# Reshaping a minibinder for a sponge pumilio homolog

Target, pumilio homolog 3-like isoform X3 from Dysidea avara: MSVYSSYRETLKHSIIHKPLLDYSLMASEQERADMIEQLRERLVKLLHTNEGFRVAMQCVWHGTAKDRKVIVKSFKTFVKKIAMEEHGHYVLLTMFDCIDDTVLVKKVIMSELADNLSELAAHRHDRRVLLYLLCPRNPIYFNSVVLRVLASGDARNHLKHIVVSFTVQSHHY

Starting minibinder, 69 residues: DEELAKYLEEELEKTPKGDLEKLIKLKIGFVDIADNSPSIEVKKKATKGLIKAVIRIENVEEEEEEEEE

Folding the sequences together gives this model.
């Protein structure tokens, strides 16, 4: 009994989320790409914690187009739940910012949002994802803290800007 | 700490596919190192091992669920 409970909660288990977040922030580009490839099918399991949703955002921001397609497919059947989570909904906003394949995003994410539109729209908290689709990054609806979190993946690195002022935007992201 | 992380990684490679009890112990050991090491390189090594162990555990659980269904 306890053995099965422990097994089913491995990636959901909060004790691993902080080490993963720390790793994602400390890693080289190749090390981060390797982590993303290993986790990209399982990110839904991370979204309930503060550290876990940030790991998922790192995967969306720094993943390849293939990684993001895999991530979108992995969200199938979970989109309503993700949209309603206090922390996890950020991953959907981040995915909208980084769209590579609009057909896939419409098929998986938009269709599930549409199927649950009245329920999502009825709650102030739950409608955030819908508002973002209508008015992305609009300061009327999203305060500066939220906008700063979303902007952190725009390939801006404060230290890099100091060091590389003469070059075009780095590919490091 | 680095010697312990290397030891745990070696033990992971030796661990049979279905030995969930051992995989869980290795997972816990990697978390301990990743949380407590003062060295960035040791933390990264321990976290790489942690990812491997967790995915192996989840693969076993997925296979067991498929067999039950």
């Amino acid at each position: 009994m306890s053995v099965y409970s422990s097994y089913r909660e491995t990636l959901k288990h909060s004790i691993i989320h902080k080490p993963l977040l720390d790793y994602s922030l400390m890693a080289s580009e190749q090390e981060r790409a390797d982590m993303i490839e290993q986790l990209r099918e399982r990110l839904v399991k991370l979204l309930h914690t503060n550290e876990g949703f940030r790991v998922a955002m790192q995967c969306v921001w720094h993943g390849t187009a293939k990684d993001r397609k895999v991530i979108v497919k992995s969200f199938k059947t979970f989109v309503k739940k993700i949209a309603m989570e206090e922390h996890g909904h950020y991953v959907l906003l981040t995915m909208f910012d980084c769209i590579d394949d609009t057909v896939l995003v419409k098929k998986v994410i938009m269709s599930e949002l549409a199927d649950n539109l009245s329920e999502l729209a009825a709650h102030r908290h739950d409608r955030r994802v819908l508002l973002y689709l209508l008015c992305p990054r609009n300061p009327i609806y999203f305060n500066s803290v939220v906008l700063r979190v979303l902007a952190s993946g725009d390939a801006r690195n404060h230290l890099k800007h100091i060091v590389v002022s003469f070059t075009v935007q780095s590919h490091h992201y | 700490d680095e010697e312990l992380a290397k030891y745990l990684e070696e033990e992971l490679e030796k661990t049979p596919k279905g030995d969930l009890e051992k995989l869980i112990k290795l997972k816990i050991g990697f978390v301990d190192i990743a949380d407590n090491s003062p060295s960035i390189e040791v933390k990264k090594k321990a976290t790489k091992g942690l990812i491997k162990a967790v995915i192996r555990i989840e693969n076993v659980e997925e296979e067991e669920e498929e067999e039950e269904e």

The site is a mostly helical surface of the target, where nonpolar I16, P19, L20 and M35 and aromatic Y23 lie between acidic E31 and basic R42 and K45. The binder lays its third helix across it. Structures and changes in binding all come from computer prediction, not laboratory measurement.

Each candidate is built from the working design, the best so far, and compared with it.

## 1. What does L20Y/E61V do?

Result: L20Y/E61V leaves predicted affinity about the same, and the starting design stays. Binder position 20, in helix 2, makes no lasting contact as leucine or tyrosine. In helix 3, valine gives up E61's contacts with target Y7 and R8, including a backbone hydrogen bond, so these may matter little.

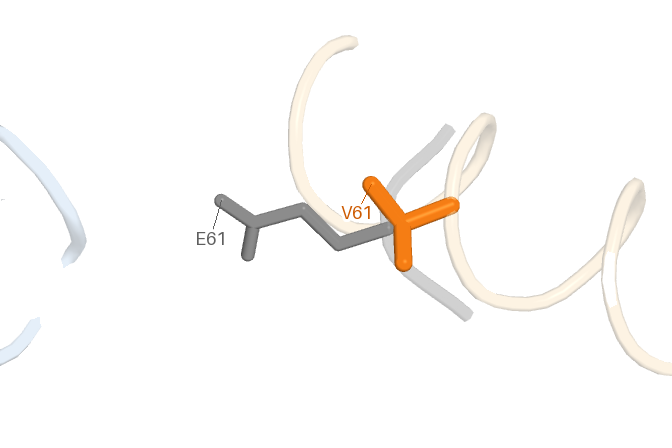
E61V, with the old binder overlaid on the new pose and no target residue near enough to draw; close-ups show old side chains gray, new ones orange and target residues blue. Dashes in these pictures mark polar contacts in a single prediction; a bond that most other predictions lack is treated as absent in the text.

## 2. How does the shorter acid of E58D fare?

Result: With E58D, predicted affinity is higher, and this becomes the working design. The aspartate, in helix 3, keeps the salt bridges to target R42 and K45 but loses hydrogen bonds to target T10 and the L11 backbone. Binder K27 now bonds to T10. A shorter acid may reach the basic patch while sacrificing less flexibility.

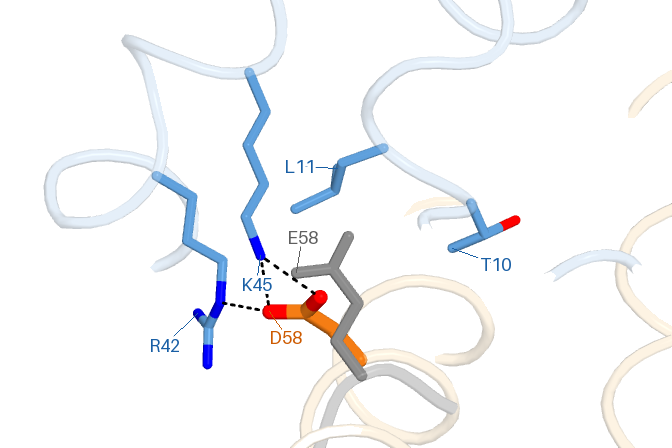
E58D beside target T10, L11, R42 and K45.

## 3. What follows from T47A/K52R/I55M?

Result: T47A/K52R/I55M is inferior by the score and is dropped. Along helix 3, A47 loses threonine's contact with target L20, and M55 loses isoleucine's with target Q38, which position 52 still only grazes. Binder D58 also loses its salt bridge to target R42. Flexible methionine may fit less snugly than branched isoleucine, but no mutation is isolated.

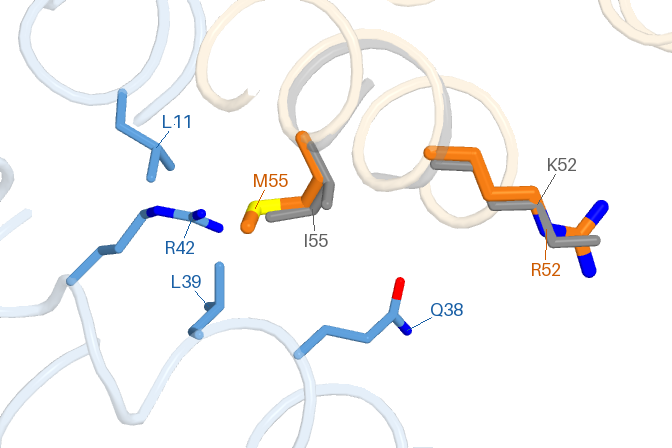
I55M and K52R with target L11, Q38, L39 and R42.

## 4. What happens with K44Y/D58Q/E61A?

Result: The modelled interaction gets weaker with K44Y/D58Q/E61A, so the working design stands. Binder Y44 replaces lysine's salt bridge to target E31 with a hydrogen bond. Binder Q58 touches target R42 and K45 without pairing charges, and A61 loses a hydrogen bond to the target's E9 backbone. Reduced charge pairing along helix 3 is a plausible cause.

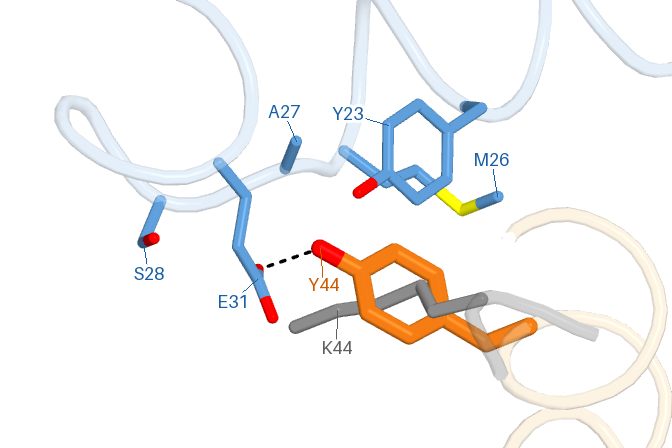
K44Y among target Y23, M26, A27, S28 and E31.

## 5. How does K27Q/K48R compare?

Result: K27Q/K48R is expected to enhance affinity and is carried forward. In helix 2, glutamine keeps the hydrogen bond to target T10 and also rests against it. In helix 3, arginine preserves the contact with target Y23 and the salt bridge to E31. Both retain chemistry suited to their partners, and these small contact changes do not clearly explain the gain.

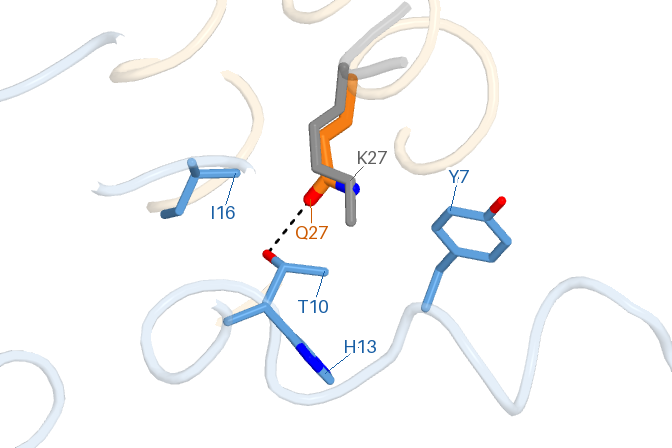
K27Q near target Y7, T10, H13 and I16.

## 6. What is the effect of D35T/T47A/V54F?

Result: D35T/T47A/V54F makes the modelled interaction stronger and joins the working design. In helix 3, V54 touched target L11 and I16, whereas F54 reaches I16, L39 and R42. The larger ring may fill this partly nonpolar surface better, though it is not tested alone.

Binder V31 also gains contact with target I16, while Q27 leaves target T10. Binder position 35 remains at the fringe of target P19. A47 again loses target L20, so that loss is compatible with an overall gain.

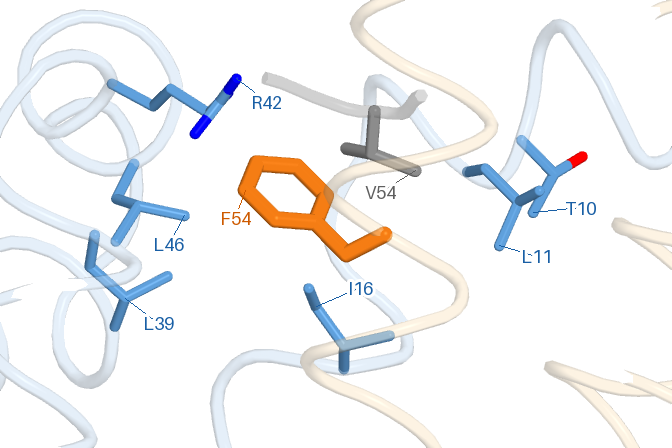
V54F with target T10, L11, I16, L39, R42 and L46.

## 7. What if D58L/N59D shifts the acid along helix 3?

Result: D58L/N59D scores about level and is not kept. Leucine still lies against target R42 and K45 but cannot form salt bridges. Binder D59 turns asparagine's hydrogen bond to R42 into a salt bridge, and binder E62 pairs with R42 too. These neighbouring acids may compensate.

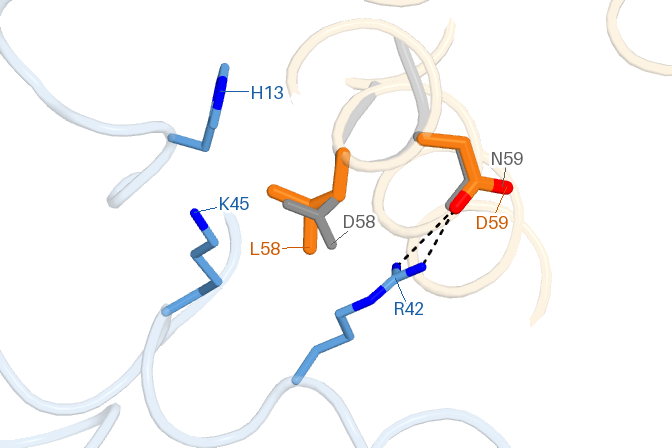
D58L and N59D beside target H13, R42 and K45.

## 8. What comes of E21D/E62K?

Result: Predicted affinity hardly moves with E21D/E62K, and the working design stays. In helix 2, E21 only brushed target S2, while D21 touches target V3 and bonds to the Y4 backbone. In helix 3, K62 loses the salt bridge to target K45 and puts a positive charge near R42. A gain and a loss may cancel, or both may be minor.

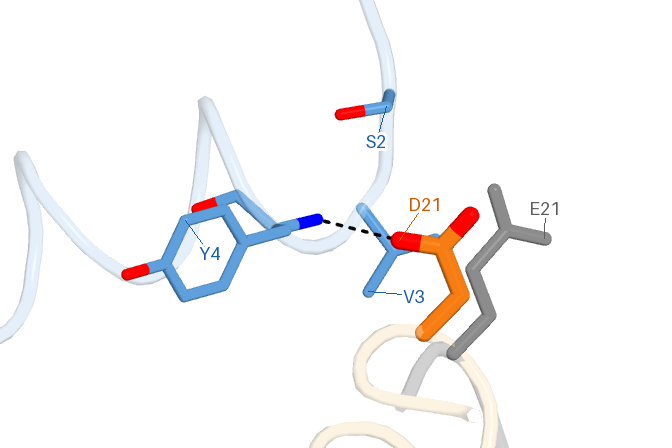
E21D next to target S2, V3 and Y4.

## 9. What does A5L/E69N do at the binder's ends?

Result: A5L/E69N is superior by the score and becomes the working design. Neither position 5 in helix 1 nor position 69 in the tail holds a stable target contact, before or after. Elsewhere, binder V31 gains contact with target P19, and binder R48 hydrogen-bonds to target Y23. The effect seems indirect, and the contacts do not show how it arises.

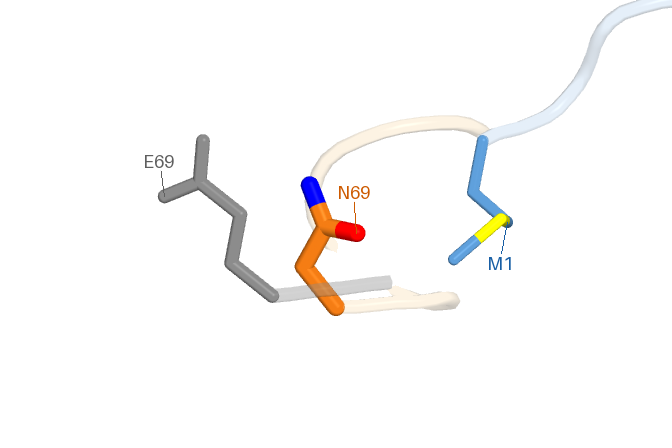
E69N with target M1.

## 10. How does G49S/N59D fare?

Result: G49S/N59D leaves the modelled interaction much as it was and is set aside. Position 49, in helix 3, does not engage the target in either form. Binder D59 again trades a hydrogen bond for a salt bridge with target R42, which seems to accept an amide or an acid here.

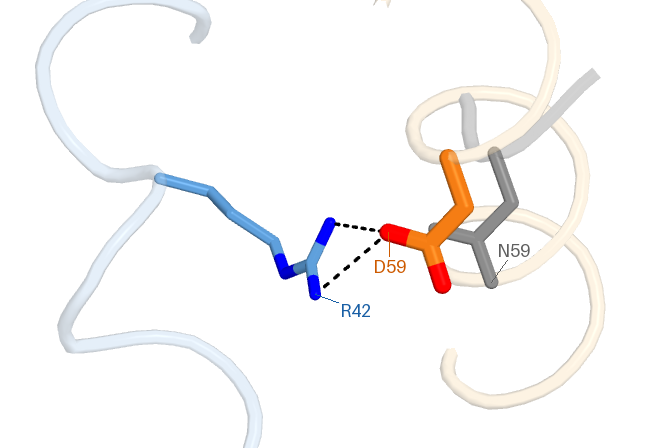
N59D beside target R42.

## 11. What happens with I28N/E68N?

Result: I28N/E68N is expected to have little effect on affinity and is not adopted. Position 28 in helix 2 only skims target I15, whether nonpolar or polar, and position 68 at the end of helix 3 has no lasting partner. Both appear peripheral.

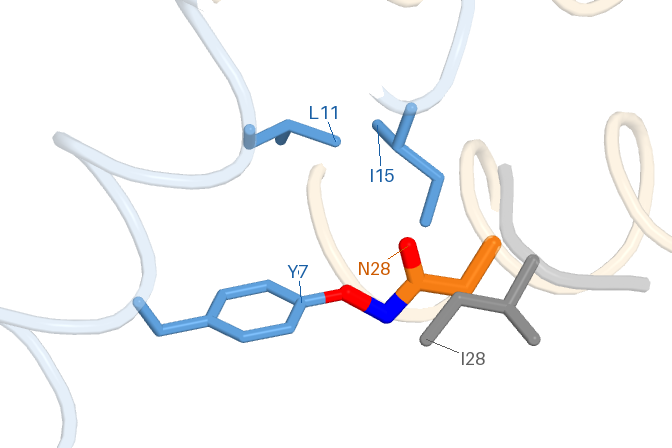
I28N near target Y7, L11 and I15.

## 12. What do the added acids of I24E/N59D do?

Result: With I24E/N59D, predicted affinity is about unchanged, so the working design remains. In helix 2, I24 has no persistent contact, and glutamate only grazes target K12 and H13, perhaps too lightly to matter. Binder D59 once more forms a salt bridge with target R42, without evident benefit.

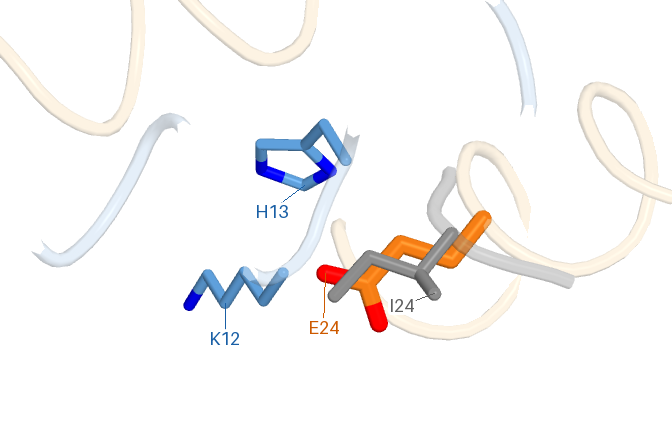
I24E with target K12 and H13.

## 13. How does K44Y/I51T/F54Q compare?

Result: Predicted affinity is far lower with K44Y/I51T/F54Q, which is dropped. The binder cannot be placed reliably, so only the old helix 3 contacts offer clues. Binder K44 paired with target E31, I51 lay against target L20, Y23, M35 and Q38, and F54 covered target I16, L39 and R42. Making the nonpolar centre polar while removing a charge pair probably undermines the interface.

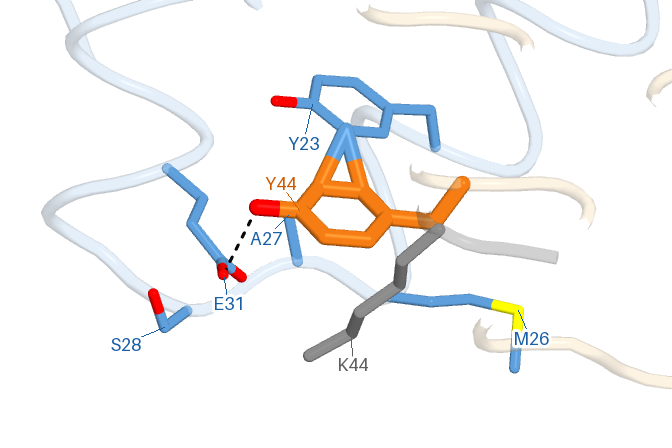
K44Y with target Y23, M26, A27, S28 and E31.

## 14. What does D58L/N59D do with A5L/E69N present?

Result: D58L/N59D again makes little difference to the score and is left out. As before, binder L58 touches target R42 and K45 without salt bridges, while binder D59 and E62 pair with R42. The exact placement of negative charge appears flexible.

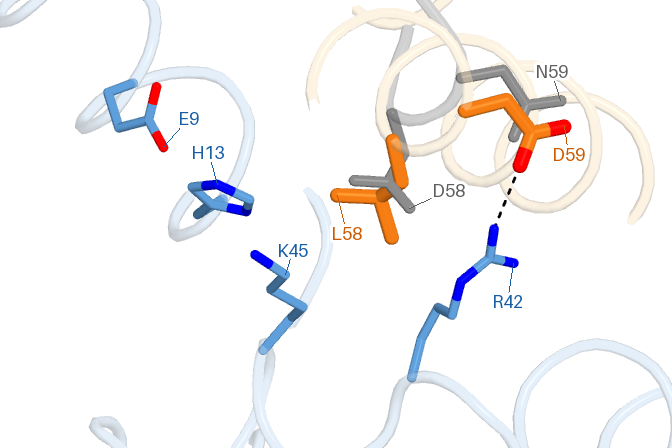
D58L and N59D near target E9, H13, R42 and K45.

## 15. What follows from K44L/I57R/E64Q?

Result: The modelled interaction gets much weaker with K44L/I57R/E64Q, and the working design stands. In helix 3, L44 touches target Y23 and A27 but loses M26 and the salt bridge to E31. Binder K43 also leaves target M26. Binder position 57 still only brushes target H13, and position 64 remains unengaged. Losing lysine's charge is the likeliest cause, though the other mutations may contribute.

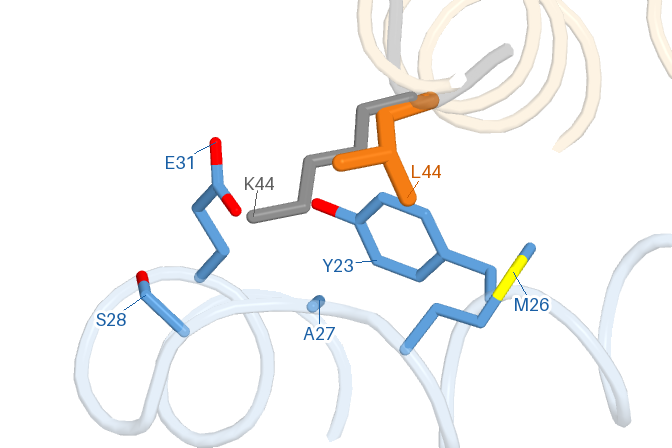
K44L among target Y23, M26, A27, S28 and E31.

## 16. What is the effect of L20E/K43D?

Result: L20E/K43D is expected to reduce affinity sharply and is discarded. No trustworthy binding arrangement emerges. In helix 3, K43 had rested on target M26, a contact that short, charged aspartate may serve poorly. Binder L20 had no stable target contact and tolerated tyrosine earlier, but a charge there might disturb the binder's fold. Neither explanation is established.

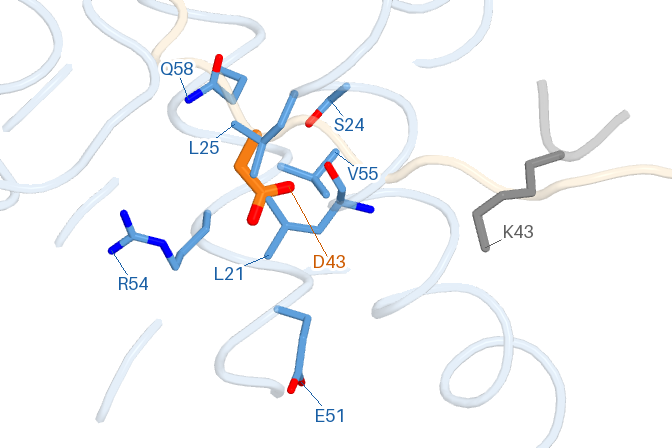
K43D, with the variant overlaid on the earlier design's pose and target L21, S24, L25, E51, R54, V55 and Q58 drawn.

## 17. What comes of I55W/I57T?

Result: I55W/I57T is far inferior by the score and is not kept. Its placement is too uncertain to read new contacts. In helix 3, I55 had fitted against target Q38 and R42, while I57 only skimmed target H13. Tryptophan may be too bulky there, and threonine may make the helix less stable.

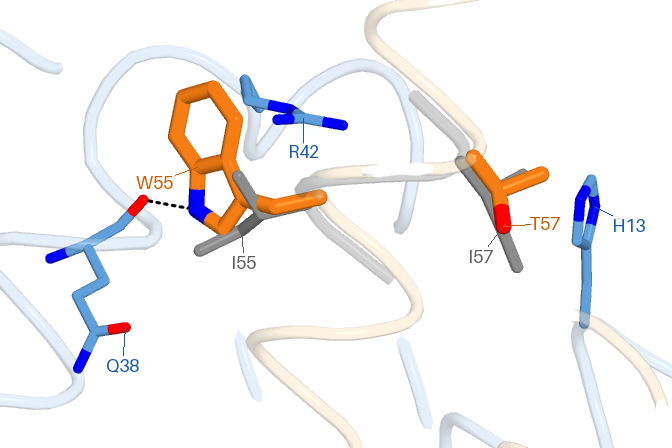
I55W and I57T with target H13, Q38 and R42.

## The best design

Candidate 9 is best overall: DEELLKYLEEELEKTPKGDLEKLIKLQIGFVDIATNSPSIEVKKKAARGLIKAFIRIDNVEEEEEEEEN

It carries A5L/K27Q/D35T/T47A/K48R/V54F/E58D/E69N, and its predicted affinity is far higher than that of the starting design.

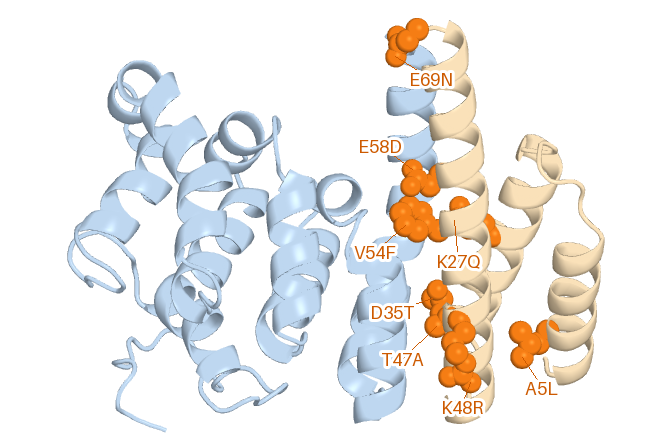
The final complex, with the target pale blue, the binder pale orange and side chains that differ from the start as orange spheres.

## What this target wants

The predictions favor a helix with a nonpolar centre and oppositely charged ends. Binder L50, I51 and F54 cover target I16, P19, L20, Y23, M35 and L39, supported by V31 from helix 2, a small A47, and I55 against target Q38 and R42.

At one end, they favor long, basic side chains at binder positions 44 and 48, which lie along target Y23 and pair with E31, with binder K43 resting on target M26. At the other, they favor acids facing target R42 and K45. Aspartate over glutamate at binder position 58 is the only gain traced to a single mutation, although nearby acids appear able to stand in.

The predictions argue against removing the binder's charge at 44, making 51 and 54 polar, replacing I55 with methionine or tryptophan, or placing acids at 20 and 43. Each of these cautions rests on mutations made in combination.